# Fitting a helical minibinder to the sheet of an ester cyclase

An exposed β-sheet poses an awkward chemical problem for a binder. On this ester cyclase from Actinomycetospora, nonpolar side chains lie among acids and bases, so a partner must cover the greasy patches without stranding a charge away from water. Every structure and binding effect described here was predicted by computer, and none was measured.

The target, possibly one domain of the protein: MTATDVVRTSIATWNEADRQGFLGCYAEDCEIVSPGLLGSGHDGVAEFWSSIMDTIPDCRVEAVRLIADGDTVLEEARSRGTNTGPVQGPDGSDVPPTGRTVDFAFGAAHTVRDGRIVSSRFYWDRPTFLVQLGLLPDPAGTAGATVPAGSS

The starting 71-residue minibinder: GLTEAERQQVIEDAEEVRRGYYGPDYELPGIENPSEGLLFMLAIRAHRIGNDELSERFLDLTFRLVRERQQ

Structure prediction before any mutation:
Amino acid sequence: MTATDVVRTSIATWNEADRQGFLGCYAEDCEIVSPGLLGSGHDGVAEFWSSIMDTIPDCRVEAVRLIADGDTVLEEARSRGTNTGPVQGPDGSDVPPTGRTVDFAFGAAHTVRDGRIVSSRFYWDRPTFLVQLGLLPDPAGTAGATVPAGSS
Amino acid sequence: GLTEAERQQVIEDAEEVRRGYYGPDYELPGIENPSEGLLFMLAIRAHRIGNDELSERFLDLTFRLVRERQQ
């Protein structure tokens, strides 16, 4: 099983809404990092899952390219879905879903060892994501042109 | 990590992406000390504007930083 095969399986489990299958792709001592989340172990992977799937339960990932070099896999992808679940507002309260479509590009870097992901880091523009959810104003319709933040 | 020369080359190379994808007034946050995430997003955008040579240069740096982080 190649590193690319493991990553491809993680995308498949995500797209099947198979939470336990997605967690099973990760090593128990992994890291998982995204805009707004610094997680470790399966608890961190579960937190990552919930941070997206609670709000966008139909979220699907389209892999544009998987580029591998040894144990490292770089993923170029798009994430699409509909905001039909609650969104956490800035004061911590639940905001009702907006019904808005989410469609944004993201990158991810994965390291695979012993058939499991030991590190995933995801990169996307969080302001663009929040504009698409209707949580930030979109001055002049620039949401699709912004560069995702490079730090997590 | 990146050498000073590599950091300067990234700044110059990123101008092509800025002009071709973003626009002349767009500033790239963190370009002076680029992270693996910024390098990868630059690679993606360079590919989208049709500059595969530039995309490959950003990808090579991205792979190196990811591997160094995991050693």
């Amino acid at each position: 099983m190649t590193a690319t095969d493991v990553v491809r399986t993680s995308i498949a489990t995500w797209n099947e809404a198979d939470r336990q299958g997605f967690l099973g792709c990760y090593a128990e001592d992994c890291e998982i990092v995204s805009p707004g989340l610094l997680g470790s172990g399966h608890d961190g992977v579960a937190e990552f899952w919930s941070s997206i799937m609670d709000t966008i339960p139909d979220c699907r990932v389209e892999a544009v390219r998987l580029i591998a070099d040894g144990d490292t896999v770089l993923e170029e992808a798009r994430s699409r879905g509909t905001n039909t679940g609650p969104v956490q507002g800035p004061d911590g309260s639940d905001v009702p879903p907006t019904g808005r479509t989410v469609d944004f590009a993201f990158g991810a870097a994965h390291t695979v060892r012993d058939g499991r992901i030991v590190s995933s880091r995801f990169y996307w523009d969080r302001p663009t994501f929040l504009v698409q959810l209707g949580l930030l104003p979109d001055p002049a319709g620039t949401a699709g042109a912004t560069v995702p933040a490079g730090s997590s | 990590g990146l050498t000073e020369a590599e950091r300067q080359q990234v700044i110059e190379d990123a101008e092509e992406v800025r002009r071709g994808y973003y626009g002349p007034d767009y500033e790239l946050p963190g370009i002076e000390n680029p992270s693996e995430g910024l390098l990868f997003m630059l690679a993606i955008r360079a590919h989208r504007i049709g500059n595969d040579e530039l995309s490959e240069r950003f990808l090579d740096l991205t792979f190196r930083l990811v591997r160094e982080r995991q050693q």

The binder began with helices 2 and 3 lying across the target's strands. A script chose the mutations, all in the binder, and each trial was built on and compared with the incumbent, the best design so far.

## The charged edge beside helix 3

In trial 1, p.Tyr22Leu/p.Gly37Ala/p.Arg69Val ranked worse. The binder's Arg69, on helix 3, had formed a salt bridge with the target's Glu31 and a hydrogen bond to its Ser119, despite lying against the target's like-charged Arg121. Valine can make neither bond. Binder Tyr22 had no lasting contact and Gly37 only grazed target Tyr123, but the variant could not be placed reliably, so the cause stayed uncertain.

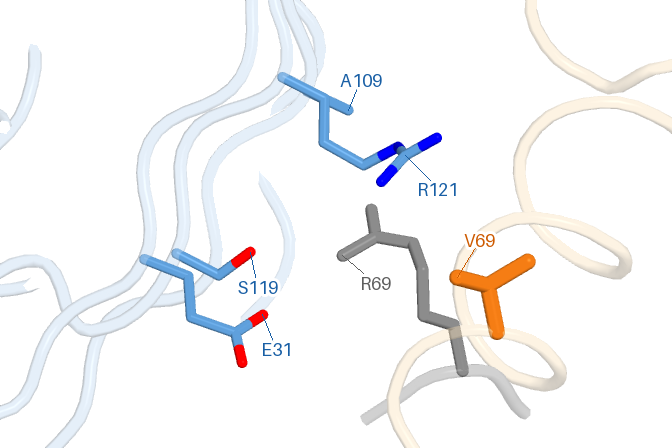
Position 69 in p.Arg69Val, with the old side chain gray, the new one orange and target Glu31, Ser119 and Arg121 blue. The close-ups each come from a single predicted structure, whose polar contacts are dashed; the discussion ignores those that don't recur across predictions.

Trial 2, p.His47Asp/p.Val66Met/p.Arg69Tyr, ranked far worse and yielded no trustworthy complex. The binder's His47 had rested against target Arg65, and its Val66 against target Thr72 and Ala109. Aspartate might seem a natural partner for an arginine, but target Glu76 was also nearby, and methionine may have been too long for the valine's place.

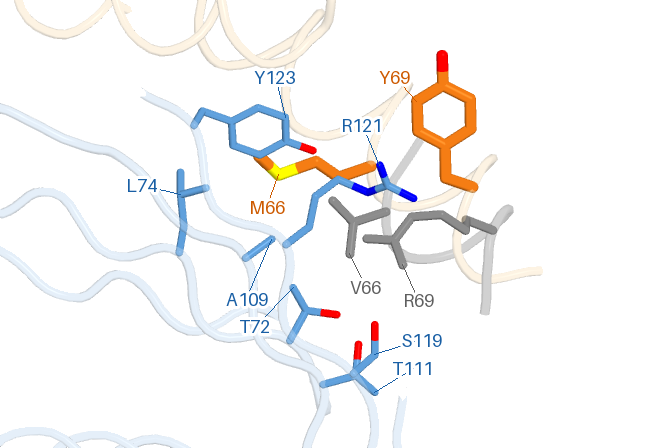
The p.Val66Met/p.Arg69Tyr changes near target Thr72, Ala109, Ser119 and Arg121.

## Helix 2 across the strands

The mutations of trial 3, p.Gln9Glu/p.Phe40Leu/p.Gln70Arg, were predicted to improve binding, and this design became the incumbent. On helix 2, Leu40 kept phenylalanine's contacts with the target's Leu74, Gly107, Ala108 and Tyr123, giving up Glu75. Binder Arg70 traded hydrogen bonds to target Arg113 and Ser119 for a salt bridge with target Asp71, while Glu9 stayed off the interface.

Elsewhere, binder His47 gained hydrogen bonds to target Arg65 and Glu76, though binder Val66 and Arg67 loosened their contacts. The smaller leucine may have let helix 2 settle differently, but no mutation was tested alone.

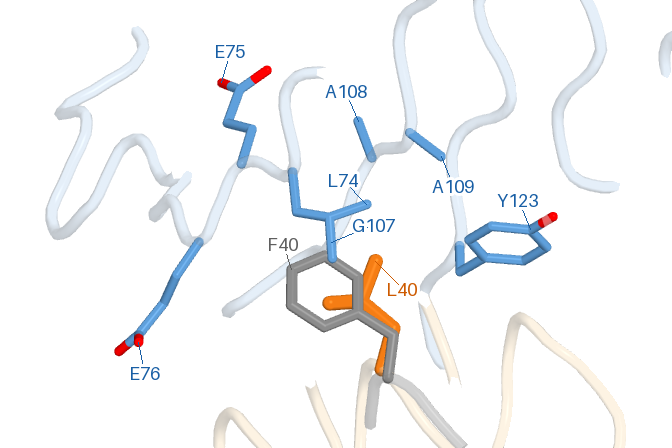
The p.Phe40Leu change beside target Leu74, Gly107, Ala108 and Tyr123.

With p.Ala43Tyr/p.Ile44Lys, trial 4 was predicted to impair binding severely, and no dependable arrangement emerged. The binder's Ala43 had just brushed target Arg65, and its Ile44 had leaned on target Glu76. Lysine could in principle pair with that acid, but the nonpolar fit of isoleucine may have mattered more, or tyrosine may have lacked room.

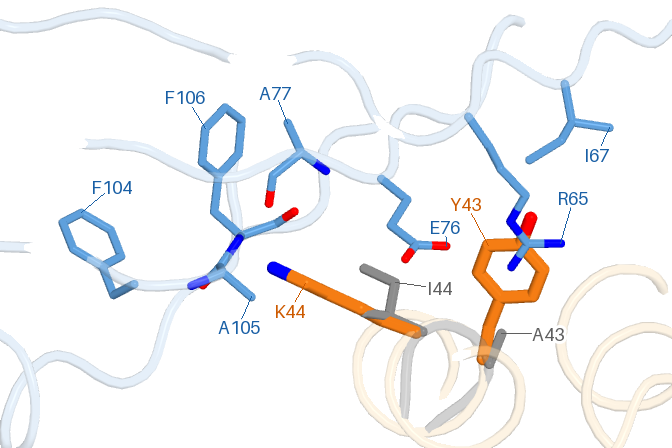
The p.Ala43Tyr/p.Ile44Lys variant laid onto the earlier design's pose, near target Arg65, Ile67 and Glu76.

Trial 5 introduced p.Leu40Pro/p.Ile44Glu and ranked far worse, its position on the target unresolved. General chemistry offers two suspects. Proline lacks the backbone NH that a helix needs, and glutamate at 44 would bring a negative charge toward the target's Glu76.

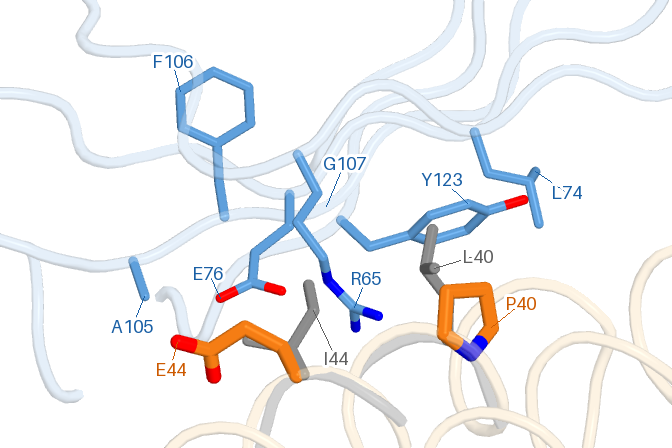
The p.Leu40Pro/p.Ile44Glu variant laid onto the earlier design's pose, with target Leu74, Glu76, Gly107 and Tyr123.

## The polar margins

For p.Met41Thr/p.Ser55Asp/p.Arg69Trp in trial 6, the ranking was essentially unchanged, and the incumbent stayed. Binder Thr41 lost methionine's contact with target Tyr123, while Asp55 turned a hydrogen bond to target Arg65 into a salt bridge. Binder Trp69 gave up the bridge to target Glu31 but lay against target Arg121 without a competing charge, and binder Val66 regained target Ala109. Gains and losses may have cancelled. Arginine at 69 was evidently replaceable in this setting.

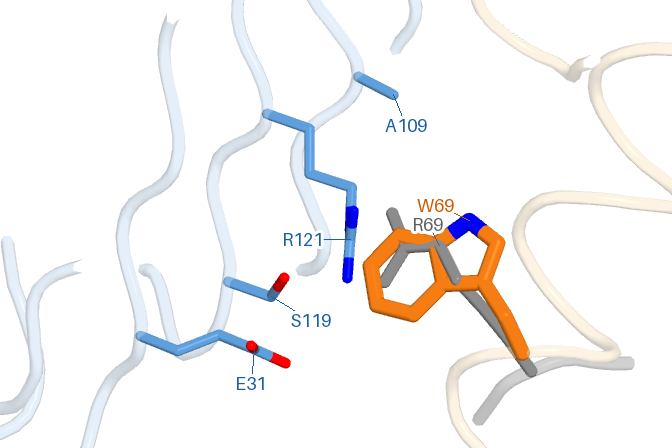
The p.Arg69Trp change among target Glu31, Ala109, Ser119 and Arg121.

In trial 7, p.Glu36Tyr/p.Arg48Leu was predicted to impair binding greatly, leaving the docking uncertain. Both positions lie on helix 2. Replacing Arg48 removed a positive charge near the target's Arg78, which looks helpful on paper. However, binder Glu36 had both touched and hydrogen-bonded to target Tyr123, and a bulky ring may not have reproduced that geometry.

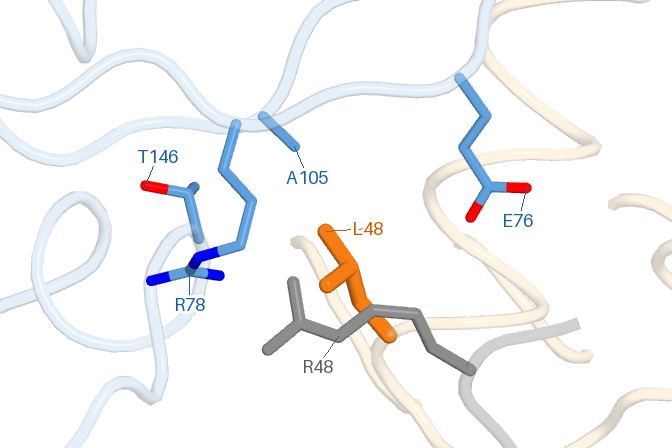
The p.Arg48Leu change near target Glu76, Arg78 and Ala105.

## Helix 1 and the adjoining loop

Trial 8, p.Gly20Ala/p.Pro29Lys, ranked far better and became the incumbent. Neither original residue had held a contact with the target. Afterwards, binder Ala20 only skimmed target Pro148, and Lys29 in the loop remained out of contact, so these contacts do not explain the gain. Alanine favors a helix more than glycine does, which may have steadied helix 1, but the loop change could also have contributed.

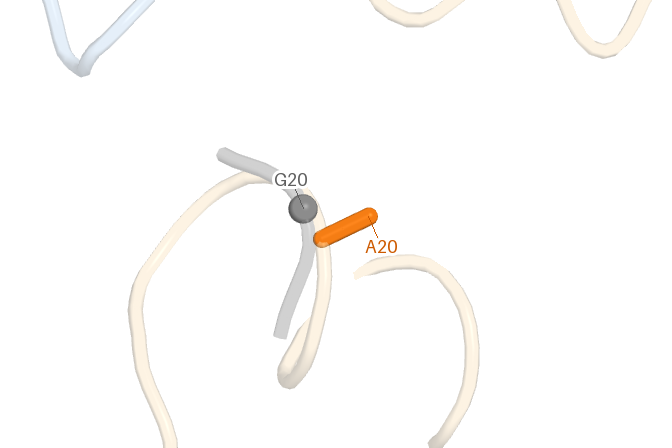
The p.Gly20Ala change, with no target residue close enough to be drawn.

## The middle of the sheet

The pair p.Glu36Asp/p.Leu40Phe ranked far worse in trial 9, with no credible placement. Aspartate shortened the side chain that bonded to target Tyr123, while phenylalanine restored bulk over the target's Gly107 and Ala108. The starting design had accommodated Phe40, so the ring alone was not an obvious explanation.

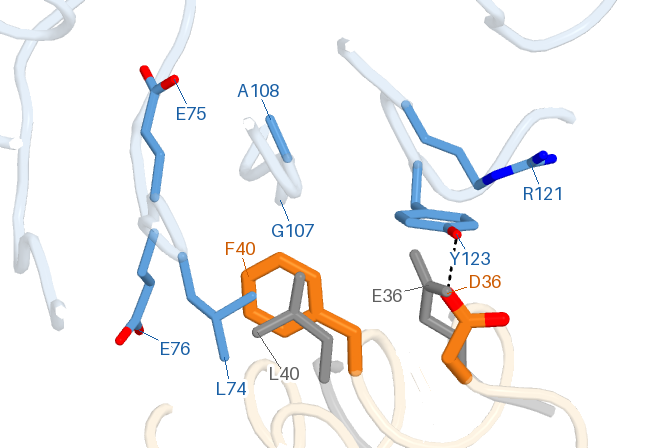
The p.Glu36Asp/p.Leu40Phe changes near target Gly107, Ala108, Arg121 and Tyr123.

Trial 10 brought p.Ile44Ala/p.Phe63His and a large predicted impairment of binding. The binder's Phe63, on helix 3, had spread across target Ile67, Ala68, Asp69, Thr72 and Leu74. Histidine is smaller and more polar, and alanine offers little to lay against target Glu76. Lost nonpolar coverage is a plausible cause, although the new complex was too uncertain to inspect.

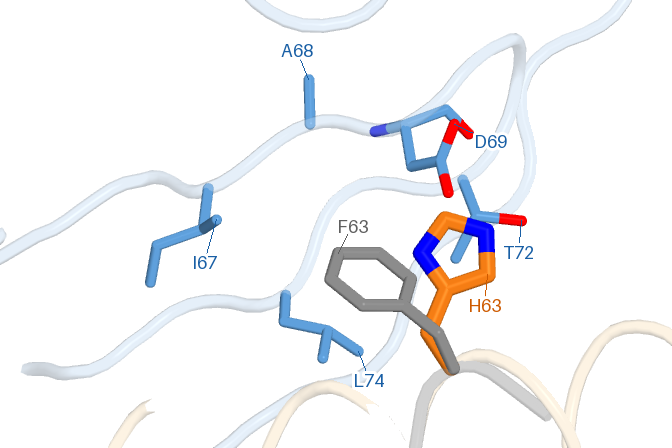
The p.Phe63His change, with the variant laid onto the earlier design's pose beside target Ile67, Thr72 and Leu74.

In trial 11, p.Ile44Leu/p.His47Trp ranked far worse and found no convincing way to sit. The binder's His47 had been hydrogen-bonding to both Arg65 and Glu76 of the target. Its small ring can accept and donate at once, whereas the larger tryptophan ring only donates. Leucine also moved the branch point of the side chain at 44.

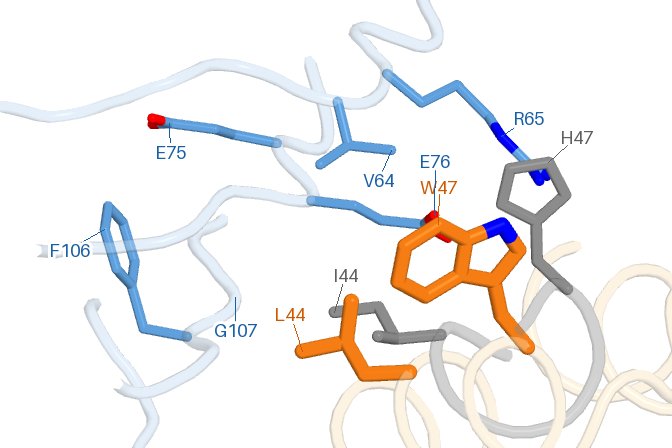
The p.Ile44Leu/p.His47Trp changes near target Val64, Arg65 and Glu76.

Binding was predicted to be heavily impaired by p.His47Phe/p.Phe63Leu in trial 12, which gave no reliable model of the complex. Phenylalanine at 47 kept a ring but had no polar atoms for target Arg65 and Glu76. Leucine at 63 stayed nonpolar but probably covered less of the patch around target Ile67 and Leu74.

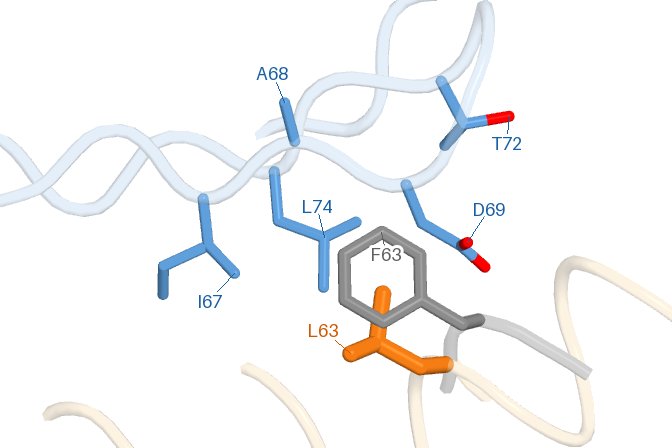
The p.Phe63Leu change over target Ile67, Ala68, Thr72 and Leu74.

## Helix 3 and its neighbors

Trial 13, p.Asp60Arg/p.Arg70Thr, ranked better and took over as incumbent. The binder's Arg70, by then without its earlier salt bridge, had touched target Thr111 while sitting near the positive target Arg113. Thr70 kept the Thr111 contact and made a backbone hydrogen bond to Arg113. Relief of charge repulsion is a reasonable inference, though position 60, out of contact before and after, may have contributed indirectly.

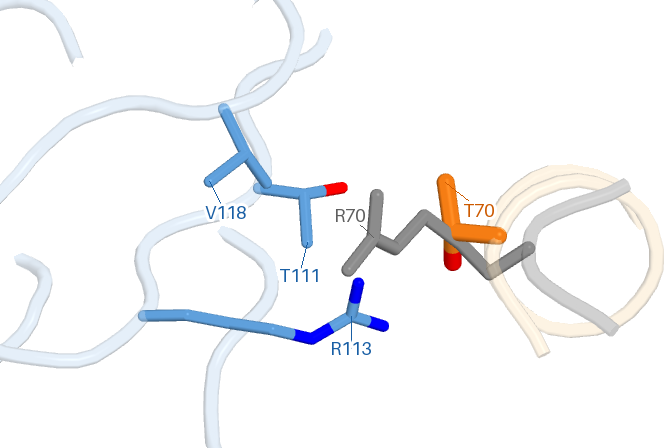
The p.Arg70Thr change beside target Thr111, Arg113 and Val118.

With p.Ile44Leu/p.Arg67Tyr, trial 14 ranked far worse. Binder Arg67 had held target Asp69 through a salt bridge and a hydrogen bond to its backbone, and tyrosine made no lasting contact in its place. Leu44 still touched target Glu76, but binder His47 lost its hydrogen bonds to that residue and to target Arg65. Leucine may have disturbed the histidine one helical turn away, so either mutation could have been costly.

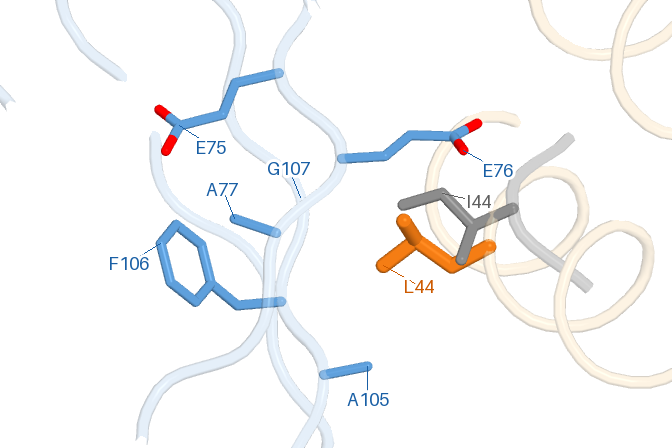
The p.Ile44Leu change near target Glu76, Ala105, Phe106 and Gly107.

## Contacts around the rim

The p.Tyr22Ile/p.Glu36Asp variant of trial 15 was predicted to impair binding. On helix 1, Tyr22 had by then come to rest against the target's Val147, a contact that isoleucine lost. Binder Asp36 kept the hydrogen bond to target Tyr123 but no longer nestled against it. Both changes reduced contact surface, suggesting that preserving the hydrogen bond was not enough.

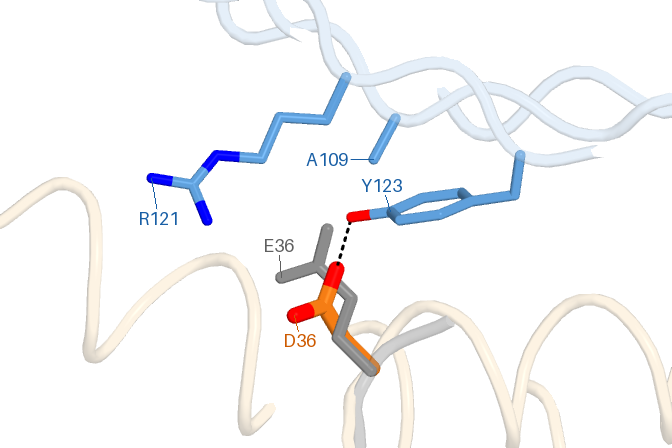
The p.Glu36Asp change beside target Ala109, Arg121 and Tyr123.

Trial 16 tested p.Leu59Ile/p.Val66Asn, which ranked worse. Binder Ile59 touched target Ile67 as leucine had. Asn66 hydrogen-bonded to target Thr72 but gave up valine's nonpolar contacts there and at target Ala109. Binder Glu36 also lost target Tyr123, and binder Arg69 its bond to target Ser119. The new polar bond apparently did not repay these losses.

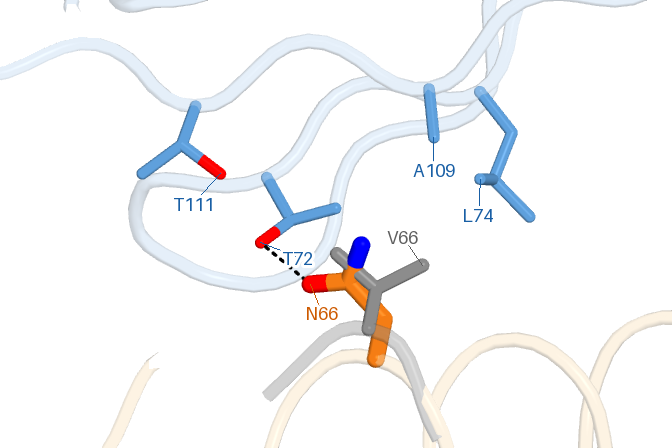
The p.Val66Asn change among target Thr72, Leu74, Ala109 and Thr111.

For p.Glu36Asp/p.Ala43Met/p.Phe63Trp in trial 17, the prediction was sharply impaired binding with no settled orientation. Besides shortening the acid beside target Tyr123, it enlarged the binder side chains facing target Arg65 and the target's Ile67 and Leu74 patch. Crowding is plausible, but the three effects could not be separated.

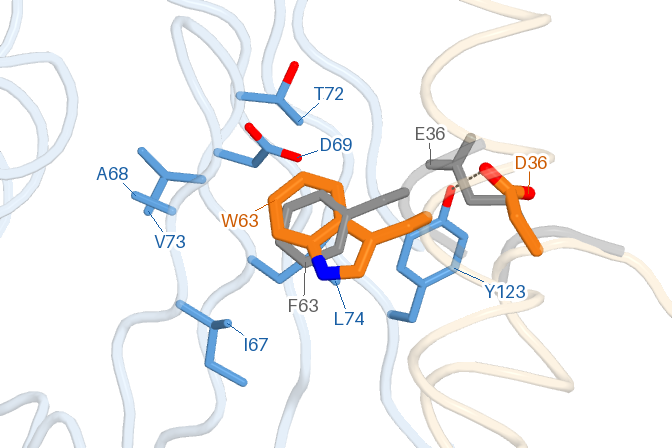
The p.Glu36Asp/p.Phe63Trp changes with target Ile67, Thr72, Leu74 and Tyr123.

In trial 18, p.Val66Met/p.Arg69Glu ranked far worse, and its binding mode remained unclear. Glutamate at 69 might attract target Arg121, but would also face target Glu31, the former salt-bridge partner. Methionine again replaced the compact valine over target Thr72 and Ala109, and may have fitted poorly.

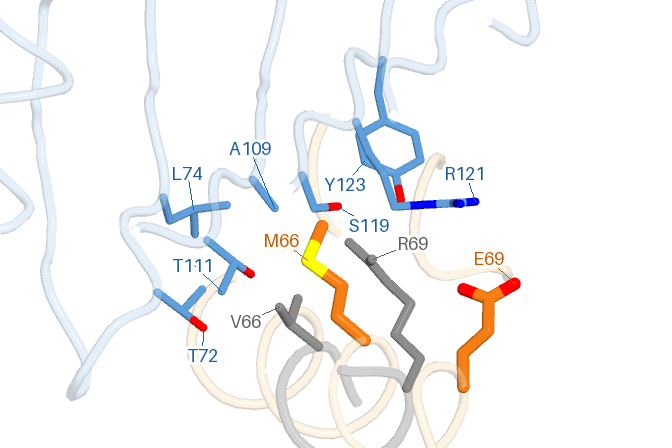
The p.Val66Met/p.Arg69Glu changes near target Thr72, Ala109, Ser119 and Arg121.

## What this target wants

The best design was that of trial 13, carrying p.Gln9Glu/p.Gly20Ala/p.Pro29Lys/p.Phe40Leu/p.Asp60Arg/p.Gln70Thr. It ranked far better than the start and had a confidently predicted interface.

Its sequence: GLTEAERQEVIEDAEEVRRAYYGPDYELKGIENPSEGLLLMLAIRAHRIGNDELSERFLRLTFRLVRERTQ

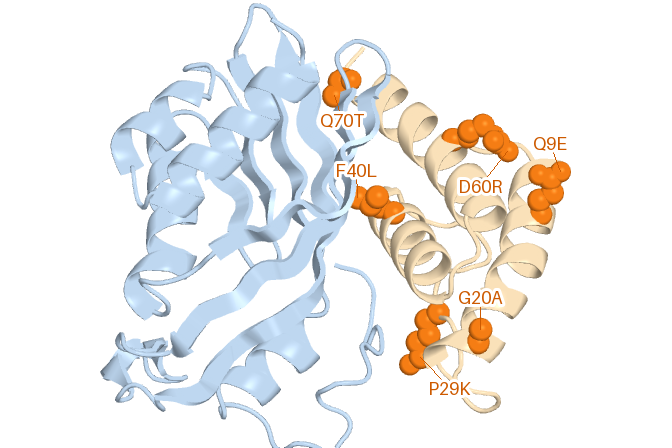
The whole final complex, with the target pale blue, the binder pale orange and side chains that differ from the start as orange spheres.

Because mutations always came in groups, the preferences at single positions are inferences. Over the sheet, the predictions favored closely fitted nonpolar binder residues: Leu40 over target Gly107, Ala108 and Tyr123, Ile44 against target Glu76, Phe63 across target Ile67 and Leu74, and Val66 over target Thr72 and Ala109. Every variant that altered 44, 63 or 66 ranked lower, even with conservative replacements.

Among polar binder residues, they favored a full-length glutamate at 36 for target Tyr123, histidine at 47 between target Arg65 and Glu76, and arginine at 67 for target Asp69. Arginine at 69 paired with target Glu31, although one tryptophan variant held level. A small neutral residue suited position 70, beside target Arg113. At the periphery, the preferred design had Ala20 and Lys29, with its Tyr21, Tyr22 and Tyr26 meeting target Thr146 and Val147.

The predictions argued against proline within helix 2, extra bulk at 43, charge at 44, and giving up a snug nonpolar contact for a new hydrogen bond.